Mutations in a nanobody designed against a DUF1735 domain-containing protein

Target sequence: MLKNIKWIAAMMLTVSMLVSCKEDFPVDEDGLLITGRSQCYVSNFELLGPDFQTVRVENPVIDTTAQTINVKVFYGTDLKNLYPQFSLVTDAKLDPKITGKEDFSDLSKPKQYTVVSGNRKVRKTYTVNLTVQTP

Starting nanobody: EVQLVESGGGLVQPGRSLTLSCAASGFTVRDYYMGWYRQAPGKQRELVAAISNAGIIYADSVKGRFTISRDNAKNSIYLQMNSLRPEDTALYYCARIDFFSSPDSNVWGQGTQVTVSS

Backbone model:
Amino acid sequence: MLKNIKWIAAMMLTVSMLVSCKEDFPVDEDGLLITGRSQCYVSNFELLGPDFQTVRVENPVIDTTAQTINVKVFYGTDLKNLYPQFSLVTDAKLDPKITGKEDFSDLSKPKQYTVVSGNRKVRKTYTVNLTVQTP
Amino acid sequence: EVQLVESGGGLVQPGRSLTLSCAASGFTVRDYYMGWYRQAPGKQRELVAAISNAGIIYADSVKGRFTISRDNAKNSIYLQMNSLRPEDTALYYCARIDFFSSPDSNVWGQGTQVTVSS
């Protein structure tokens, strides 16, 4: 009886670990769930200064067909120390992910960000066109 | 009802570690920017770290010492605070962050006190 209880407990523990490791929605390399969603777009974009306050003059213009984000920032903004923030379609992610502040000071070389869909099968690269408000 | 409940604050010696937890209810953390703010007495509330599907950001003062993480199954976020310094002493708030509106649009927890002193 005790031997059978030990084997049953070991089997139950093993099965539980296998079930936990084999969820119906596997995770990707960033630990994010892979879902069935194929949508792949940016719905909003924010730029924060070093004080984490917006430097945008107005809402950005986002074109999901052209894959562009046109954003205008206040005159005198420190373009080397900005924190871009993204609102993405459900379950989407950025690849590579943002890890900190970014340098937008070279306006001739717009930054690019790649959105990856929830099913990880669709990738769309957005170009951020930054302009500075004139005095 | 949307709620954020922080835990894990306390008194620790400099150089030690502490883990903060934040349990969310009424919404799914995976769909939002989530993060930690802190406020020392007489100071403005400041962002410490934020996490979303777009990535993670850290304030310069904590980068390399603090780690934000998210457990979507538990609908929770965490802040691992290593190498704590007296200047990390503050009331720490969990937040659902709306970077696209004013900071008054955030959802805040009640805060958990972290005190670093010898």

The site on this DUF1735 domain-containing protein combined a patch of strands with neighboring loops. The nanobody's CDR3 laid Phe99 and Phe100 across the target strands at Asn44–Leu48 and Gln85–Ser87, joined by Tyr33 from CDR1. CDR2 ran along the target loop from Ala92 to Ile98. In the framework, Leu47 rested against target Phe52, and Asp60 formed a salt bridge with target Lys101. Numbering is sequential along each chain, not by an antibody scheme.

Every structure and binding effect here was predicted by computation, not measured. Each variant was made from and compared with the reference, the best nanobody up to that point.

1. Asparagine in place of Phe99, in CDR3, was computed to be unfavorable. The phenyl ring had lain against target Leu48 and Gln85, whereas the small, polar asparagine found no lasting partner. Binder Phe100 picked up target Leu48 but lost Asn44 and Phe45, and binder Ser101 reached target Thr54. A backbone hydrogen bond between binder Asn53 and target Leu94 also disappeared, suggesting that the ring had helped seat more than its own loop.

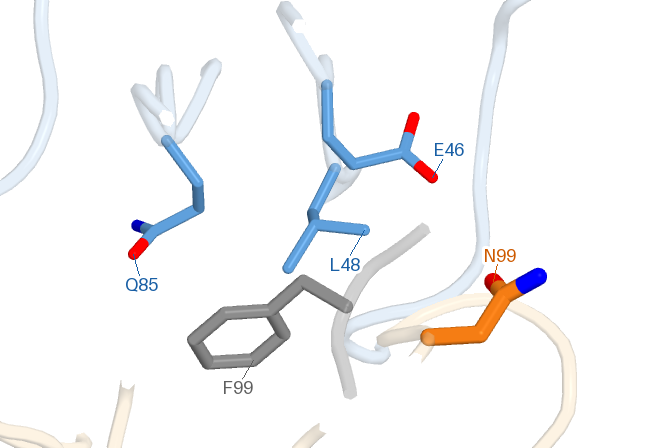
Asparagine (orange) in place of Phe99 (gray), with target Glu46, Leu48 and Gln85 in blue. Dashes in these pictures mark polar contacts in a single prediction; the text goes by what most predictions agree on, which may be fewer bonds.

2. With leucine in place of Gly55, in CDR2, the variant came out behind in the prediction. Glycine had only grazed target Lys97 and Ile98, and leucine added just a light touch on Gln85. Binder Ile56 and Ile57 gained packing against target Lys97 and Gly100, respectively, so the contacts did not explain the result. Possibly the loop needed a backbone shape that glycine adopts more easily.

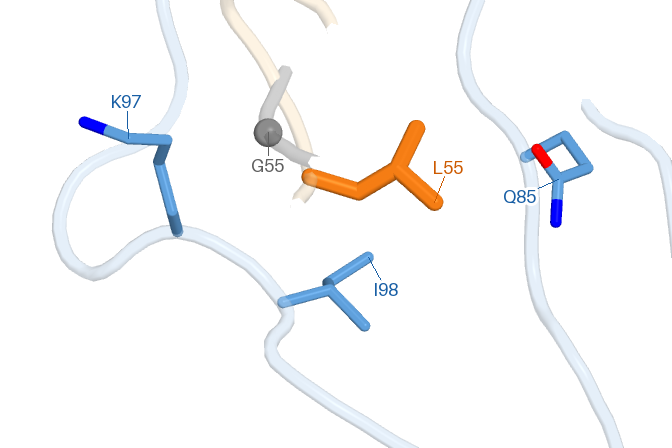
Leucine in place of Gly55, near target Gln85, Lys97 and Ile98.

3. This variant combined phenylalanine in place of Arg30, methionine in place of Tyr33, leucine in place of Phe99 and tryptophan in place of Phe100. The modelled interface deteriorated. In CDR1, Phe30 lost arginine's faint contacts, while Met33 kept target Gln85 but gave up the packing and hydrogen bond with Phe86. In CDR3, Leu99 took over much of the patch Phe100 had covered, leaving Trp100 against target Asn44 alone. The larger ring may have fitted poorly, though its effect was not isolated.

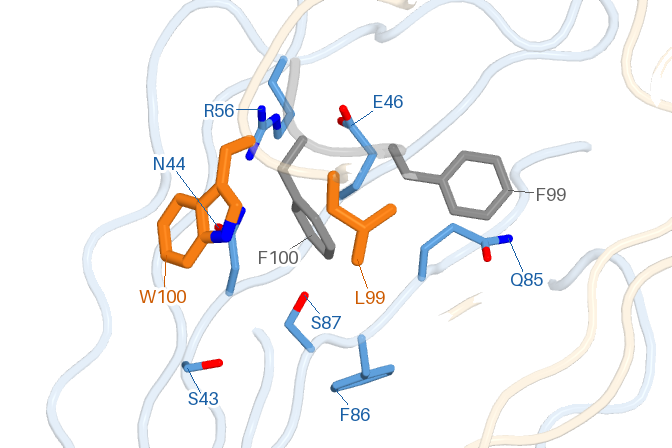
Tryptophan in place of Phe100 and leucine in place of Phe99, with target Asn44, Glu46 and Gln85–Ser87.

4. Threonine in place of Tyr33, glutamate in place of Gly55, leucine in place of Tyr58 and asparagine in place of Phe100 were together predicted to destabilize the complex severely. No reliable binding arrangement emerged. Binder Gly55 and Tyr58 had been marginal contacts, so the likelier cause was the removal of the Tyr33 and Phe100 rings, both of which had covered target Gln85 and Phe86.

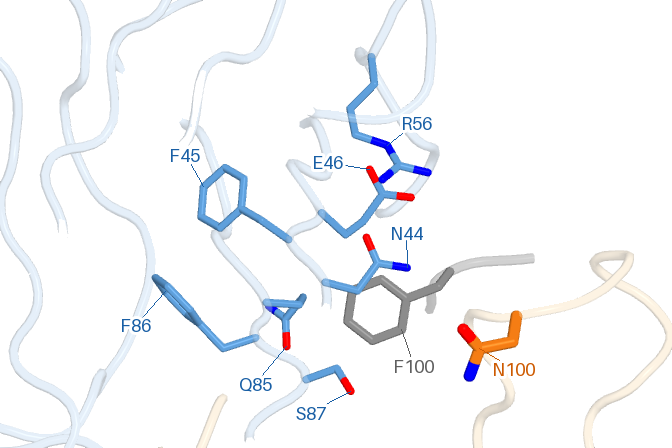
Asparagine in place of Phe100, overlaid on the reference pose beside target Asn44–Glu46 and Gln85–Ser87.

5. Next came proline in place of Tyr33, serine in place of Ala54, threonine in place of Ile56 and methionine in place of Ile57. The set was computed to be strongly unfavorable, and the nanobody's position became uncertain. Proline could not supply tyrosine's hydrogen bond to the backbone of target Phe86. The CDR2 mutations may also have disturbed the nonpolar packing of Ala54 against target Leu94, and of Ile57 against target Phe52 and Tyr83.

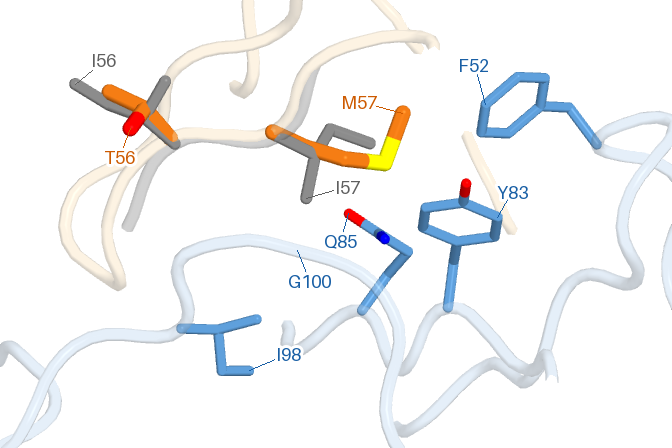
Methionine in place of Ile57 and threonine in place of Ile56, overlaid on the reference pose with target Phe52, Tyr83 and Ile98.

6. A variant with serine in place of Arg30, isoleucine in place of Tyr33, proline in place of Ile56 and leucine in place of Ile57 came out far behind in the prediction. It had no well-defined placement. Binder Ile56 had shared a backbone hydrogen bond with target Ile98, and proline, which restricts the backbone and lacks an amide hydrogen, could have disrupted that pairing. Losing Tyr33 was an equally plausible cause.

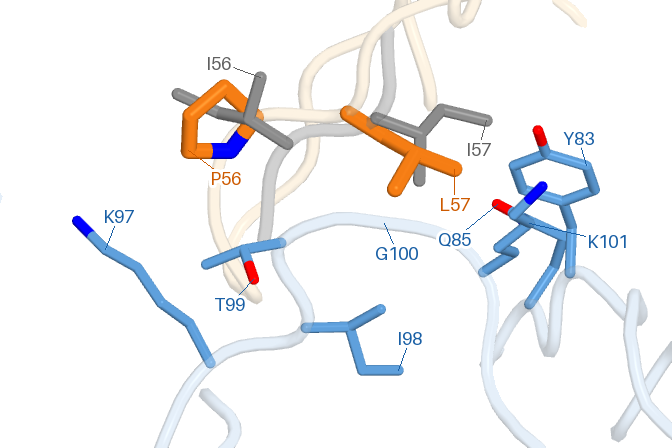
Leucine in place of Ile57 and proline in place of Ile56, overlaid on the reference pose with target Tyr83, Gln85 and Lys97–Lys101.

7. Arginine in place of Asn53, in CDR2, was predicted to destabilize the complex greatly. Asparagine had nestled against target Leu32 and Lys93, hydrogen bonding to the backbone of Ala92 while its own backbone paired with target Leu94. With arginine, the nanobody could not be placed reliably. A long, positive side chain probably suited neither this short-range geometry nor the nearby lysine.

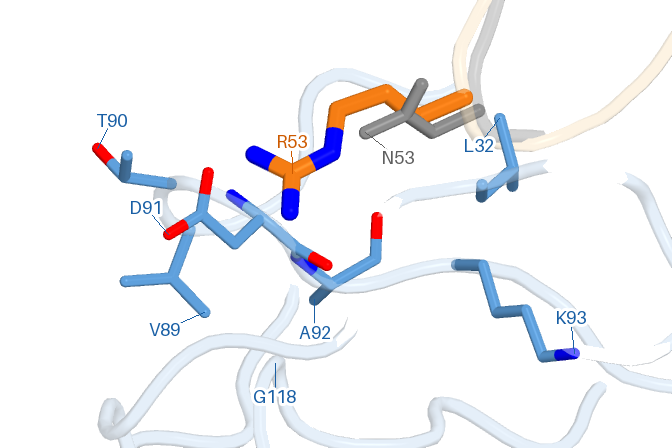
Arginine in place of Asn53, overlaid on the reference pose among target Leu32, Asp91, Ala92 and Lys93.

8. With leucine in place of Ile56, in CDR2, the modelled interface improved, and this variant became the reference. The backbone hydrogen bond to target Ile98 remained, and binder Ile57 gained packing against target Gln85. Leucine made no new contact itself. Moving the side-chain branch one carbon away from the backbone may have let this stretch settle more comfortably against the target.

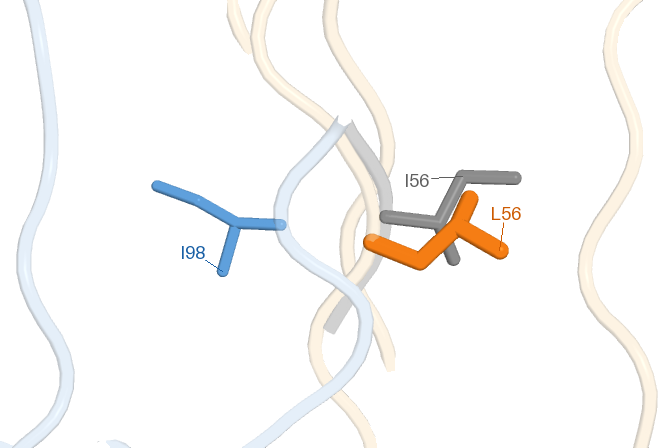
Leucine in place of Ile56, beside target Ile98.

9. Phenylalanine in place of Val29, asparagine in place of Asp98, lysine in place of Pro103 and aspartate in place of Ser105 were jointly computed to be favorable. All were carried forward with Leu56 as the new reference. None of these positions, in CDR1 and CDR3, held a lasting target contact before or after, so the contacts offered no explanation. An indirect effect on loop shape was possible, but no single mutation could be credited.

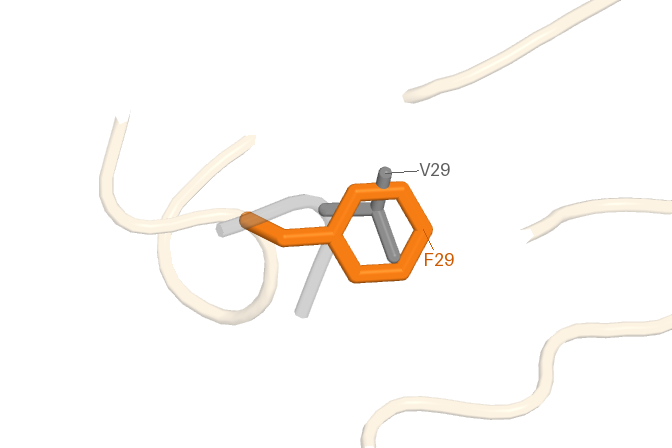
Phenylalanine in place of Val29, with no target residue near enough to draw.

10. Arginine in place of Phe100, in CDR3, made the modelled interface deteriorate sharply. Phenylalanine had spanned target Asn44, Phe45 and Glu46 on one strand and Gln85, Phe86 and Ser87 on another. Arginine retained only Asn44 and formed no salt bridge with target Glu46. Despite its polar residues, this patch apparently served as a packing surface for a flat, nonpolar ring.

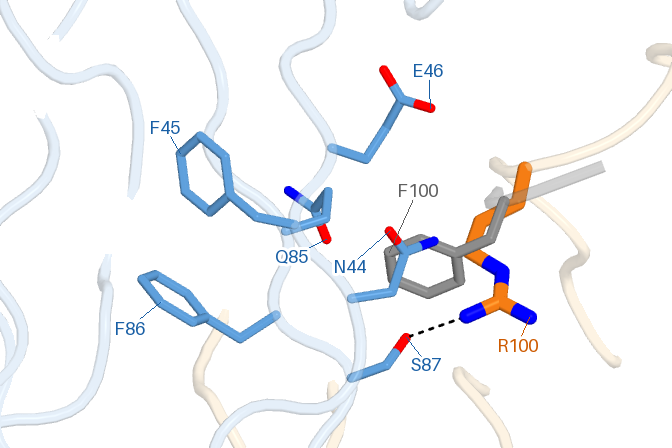
Arginine in place of Phe100, with target Asn44–Glu46 and Gln85–Ser87.

11. This variant carried glutamine in place of Asp31, tryptophan in place of Tyr33, glycine in place of Leu56 and aspartate in place of Tyr58. It fell far behind in the prediction, with no settled orientation on the target. Binder Asp31 had sat near the like-charged target Asp91, but any relief from neutralizing it was outweighed. Tryptophan lacked the hydroxyl of Tyr33, which in the reference hydrogen bonded to target Gln85 and the Phe86 backbone, and glycine may have loosened CDR2.

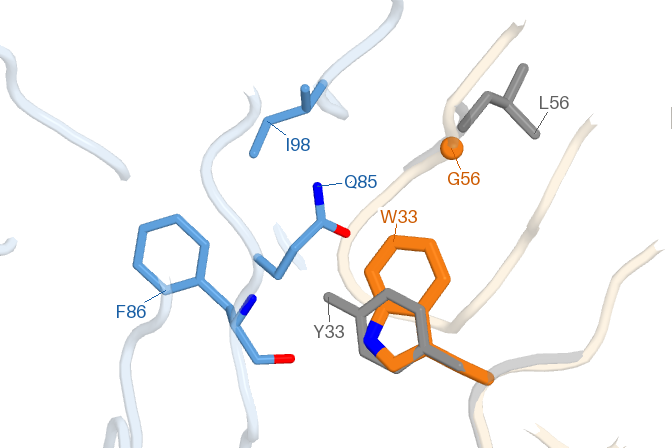
Tryptophan in place of Tyr33 and glycine in place of Leu56, overlaid on the reference pose with target Gln85, Phe86 and Ile98.

12. Isoleucine in place of Leu56, lysine in place of Tyr58, serine in place of Ala59 and methionine in place of Phe100 were computed to be highly unfavorable as a group. The binding geometry was unresolved. Isoleucine had been compatible with the starting pose, and binder Tyr58 and Ala59 had only brushed the area around target Phe52. That left the exchange of a rigid ring for flexible methionine as the main suspect, though an unproven one.

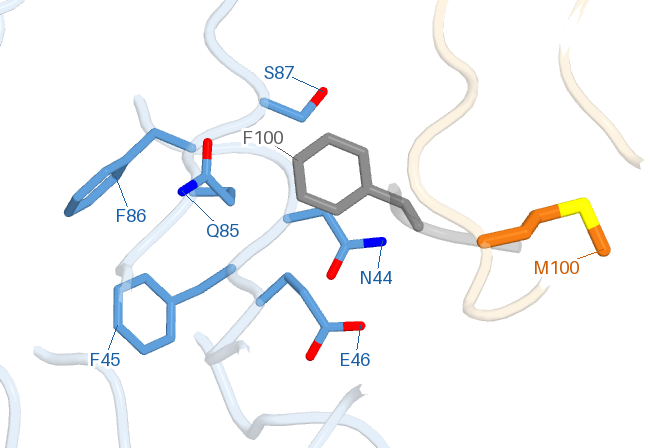
Methionine in place of Phe100, overlaid on the reference pose with target Asn44–Glu46 and Gln85–Ser87.

13. Combining glutamate in place of Asp31, tryptophan in place of Tyr33, serine in place of Asn53 and glycine in place of Ala54 was predicted to destabilize the complex severely. No dependable new contacts could be read. Glutamate kept the negative charge, and tryptophan again removed the hydroxyl. The smaller CDR2 residues probably offered less packing to target Leu32, Lys93 and Leu94.

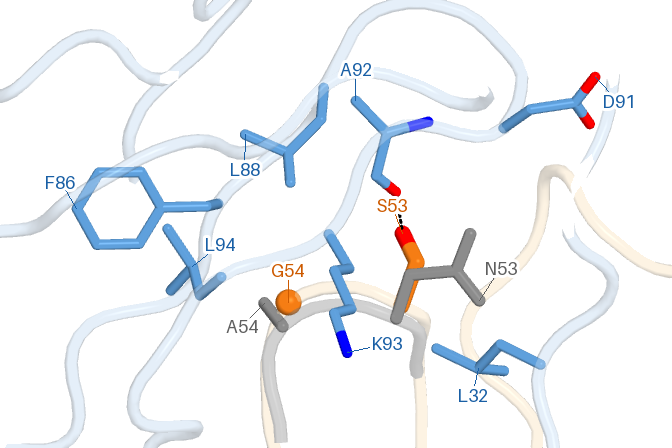
Serine in place of Asn53 and glycine in place of Ala54, with target Leu32, Ala92, Lys93 and Leu94.

14. With serine in place of Asp31, methionine in place of Asn53, tryptophan in place of Ala54 and methionine in place of Phe100, the variant came out far behind in the prediction. Its placement was too uncertain to interpret. Methionine could not reproduce asparagine's side-chain hydrogen bond to target Ala92, and tryptophan may have been too bulky where alanine had met target Leu94. The Phe100 ring was also gone, so several causes were plausible.

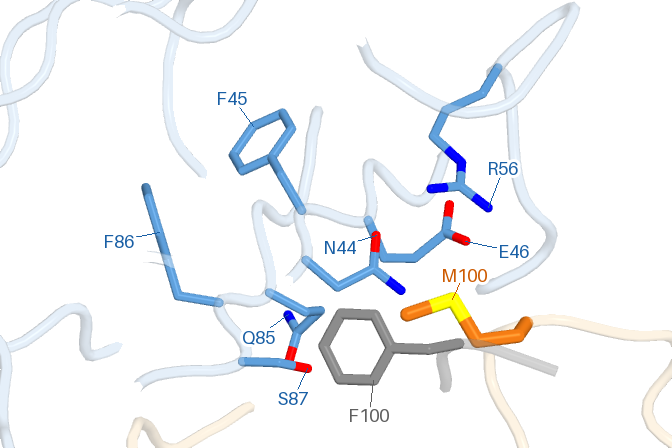
Methionine in place of Phe100, with target Asn44–Glu46, Arg56 and Gln85–Ser87.

15. Isoleucine in place of Phe99, in CDR3, was computed to be strongly unfavorable. Where the ring had packed against target Leu48 and Gln85, isoleucine left no trustworthy arrangement of the complex, so hydrophobicity alone seemed insufficient. Asparagine and leucine had both allowed a defined pose here, albeit on the starting background. Isoleucine's branching next to the backbone may therefore have imposed a further cost on the loop.

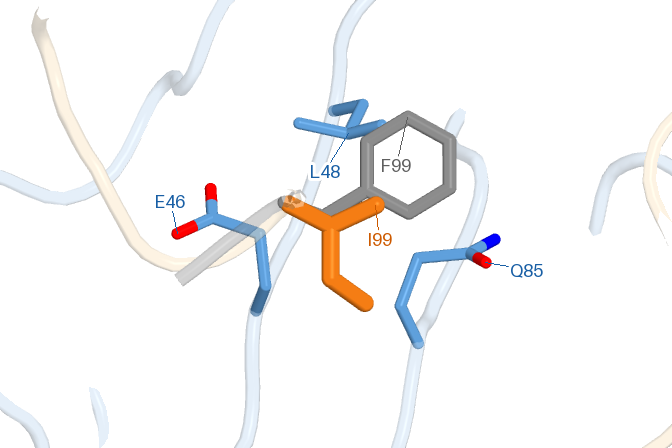
Isoleucine in place of Phe99, near target Glu46, Leu48 and Gln85.

16. This variant had glutamate in place of Asp31, histidine in place of Tyr33, aspartate in place of Phe99 and alanine in place of Phe100. The modelled interface deteriorated greatly. Glu31 reached target Thr90, His33 kept the hydrogen bond to target Phe86, and Asp99 formed new ones with target Asn44 and Ser87. However, Ala100 merely skimmed target Asn44, and binder positions 33, 57 and 99 lost their packing against target Phe86, Phe52 and Leu48, respectively. The added polar contacts apparently could not replace that buried surface.

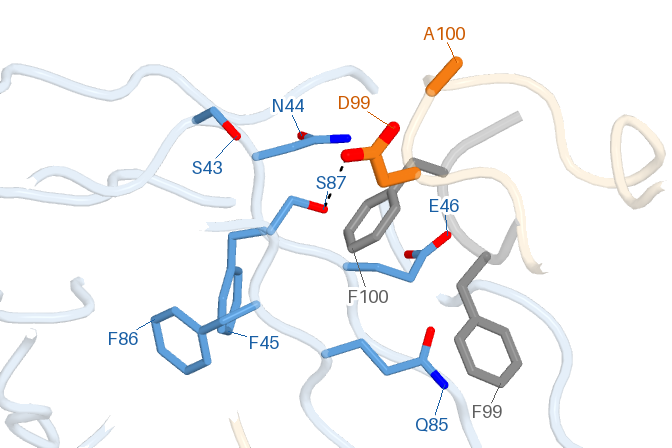
Alanine in place of Phe100 and aspartate in place of Phe99, with target Ser43–Glu46 and Gln85–Ser87.

The best design overall was variant 9, which carried Phe29, Leu56, Asn98, Lys103 and Asp105 and came out far ahead of the starting nanobody in the prediction. Its interface was modelled with confidence and included a salt bridge from binder Arg30 to target Asp91.

Final sequence: EVQLVESGGGLVQPGRSLTLSCAASGFTFRDYYMGWYRQAPGKQRELVAAISNAGLIYADSVKGRFTISRDNAKNSIYLQMNSLRPEDTALYYCARINFFSSKDDNVWGQGTQVTVSS

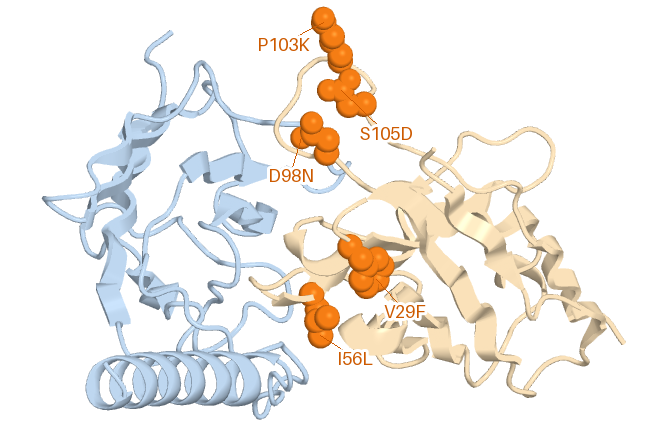
The whole final complex, with the target pale blue, the nanobody pale orange and the side chains that differ from the start as orange spheres.

Against this target, the predictions favored aromatic side chains over the strands: phenylalanine at binder position 100 to span target Asn44–Glu46 and Gln85–Ser87, and phenylalanine at 99 to cover target Leu48 and Gln85. Single mutations supported both. Tyrosine at binder position 33 combined packing with hydrogen bonding, although it was only ever replaced alongside other residues.

Along the target loop, the predictions favored a CDR2 that preserved backbone pairing with target Leu94 and Ile98, with a compact, polar asparagine at 53, glycine at 55 and leucine rather than isoleucine at 56. Small Ala54 and nonpolar Ile57 supplied packing but were not tested alone, and the framework contacts from Leu47 and Asp60 were never varied.

The changes to avoid, by these predictions, were polar or aliphatic replacements for the CDR3 rings, arginine at 53, added bulk at 55 and replacing several contact residues at once. The computed gains came from keeping the main contacts intact and adjusting the residues around them.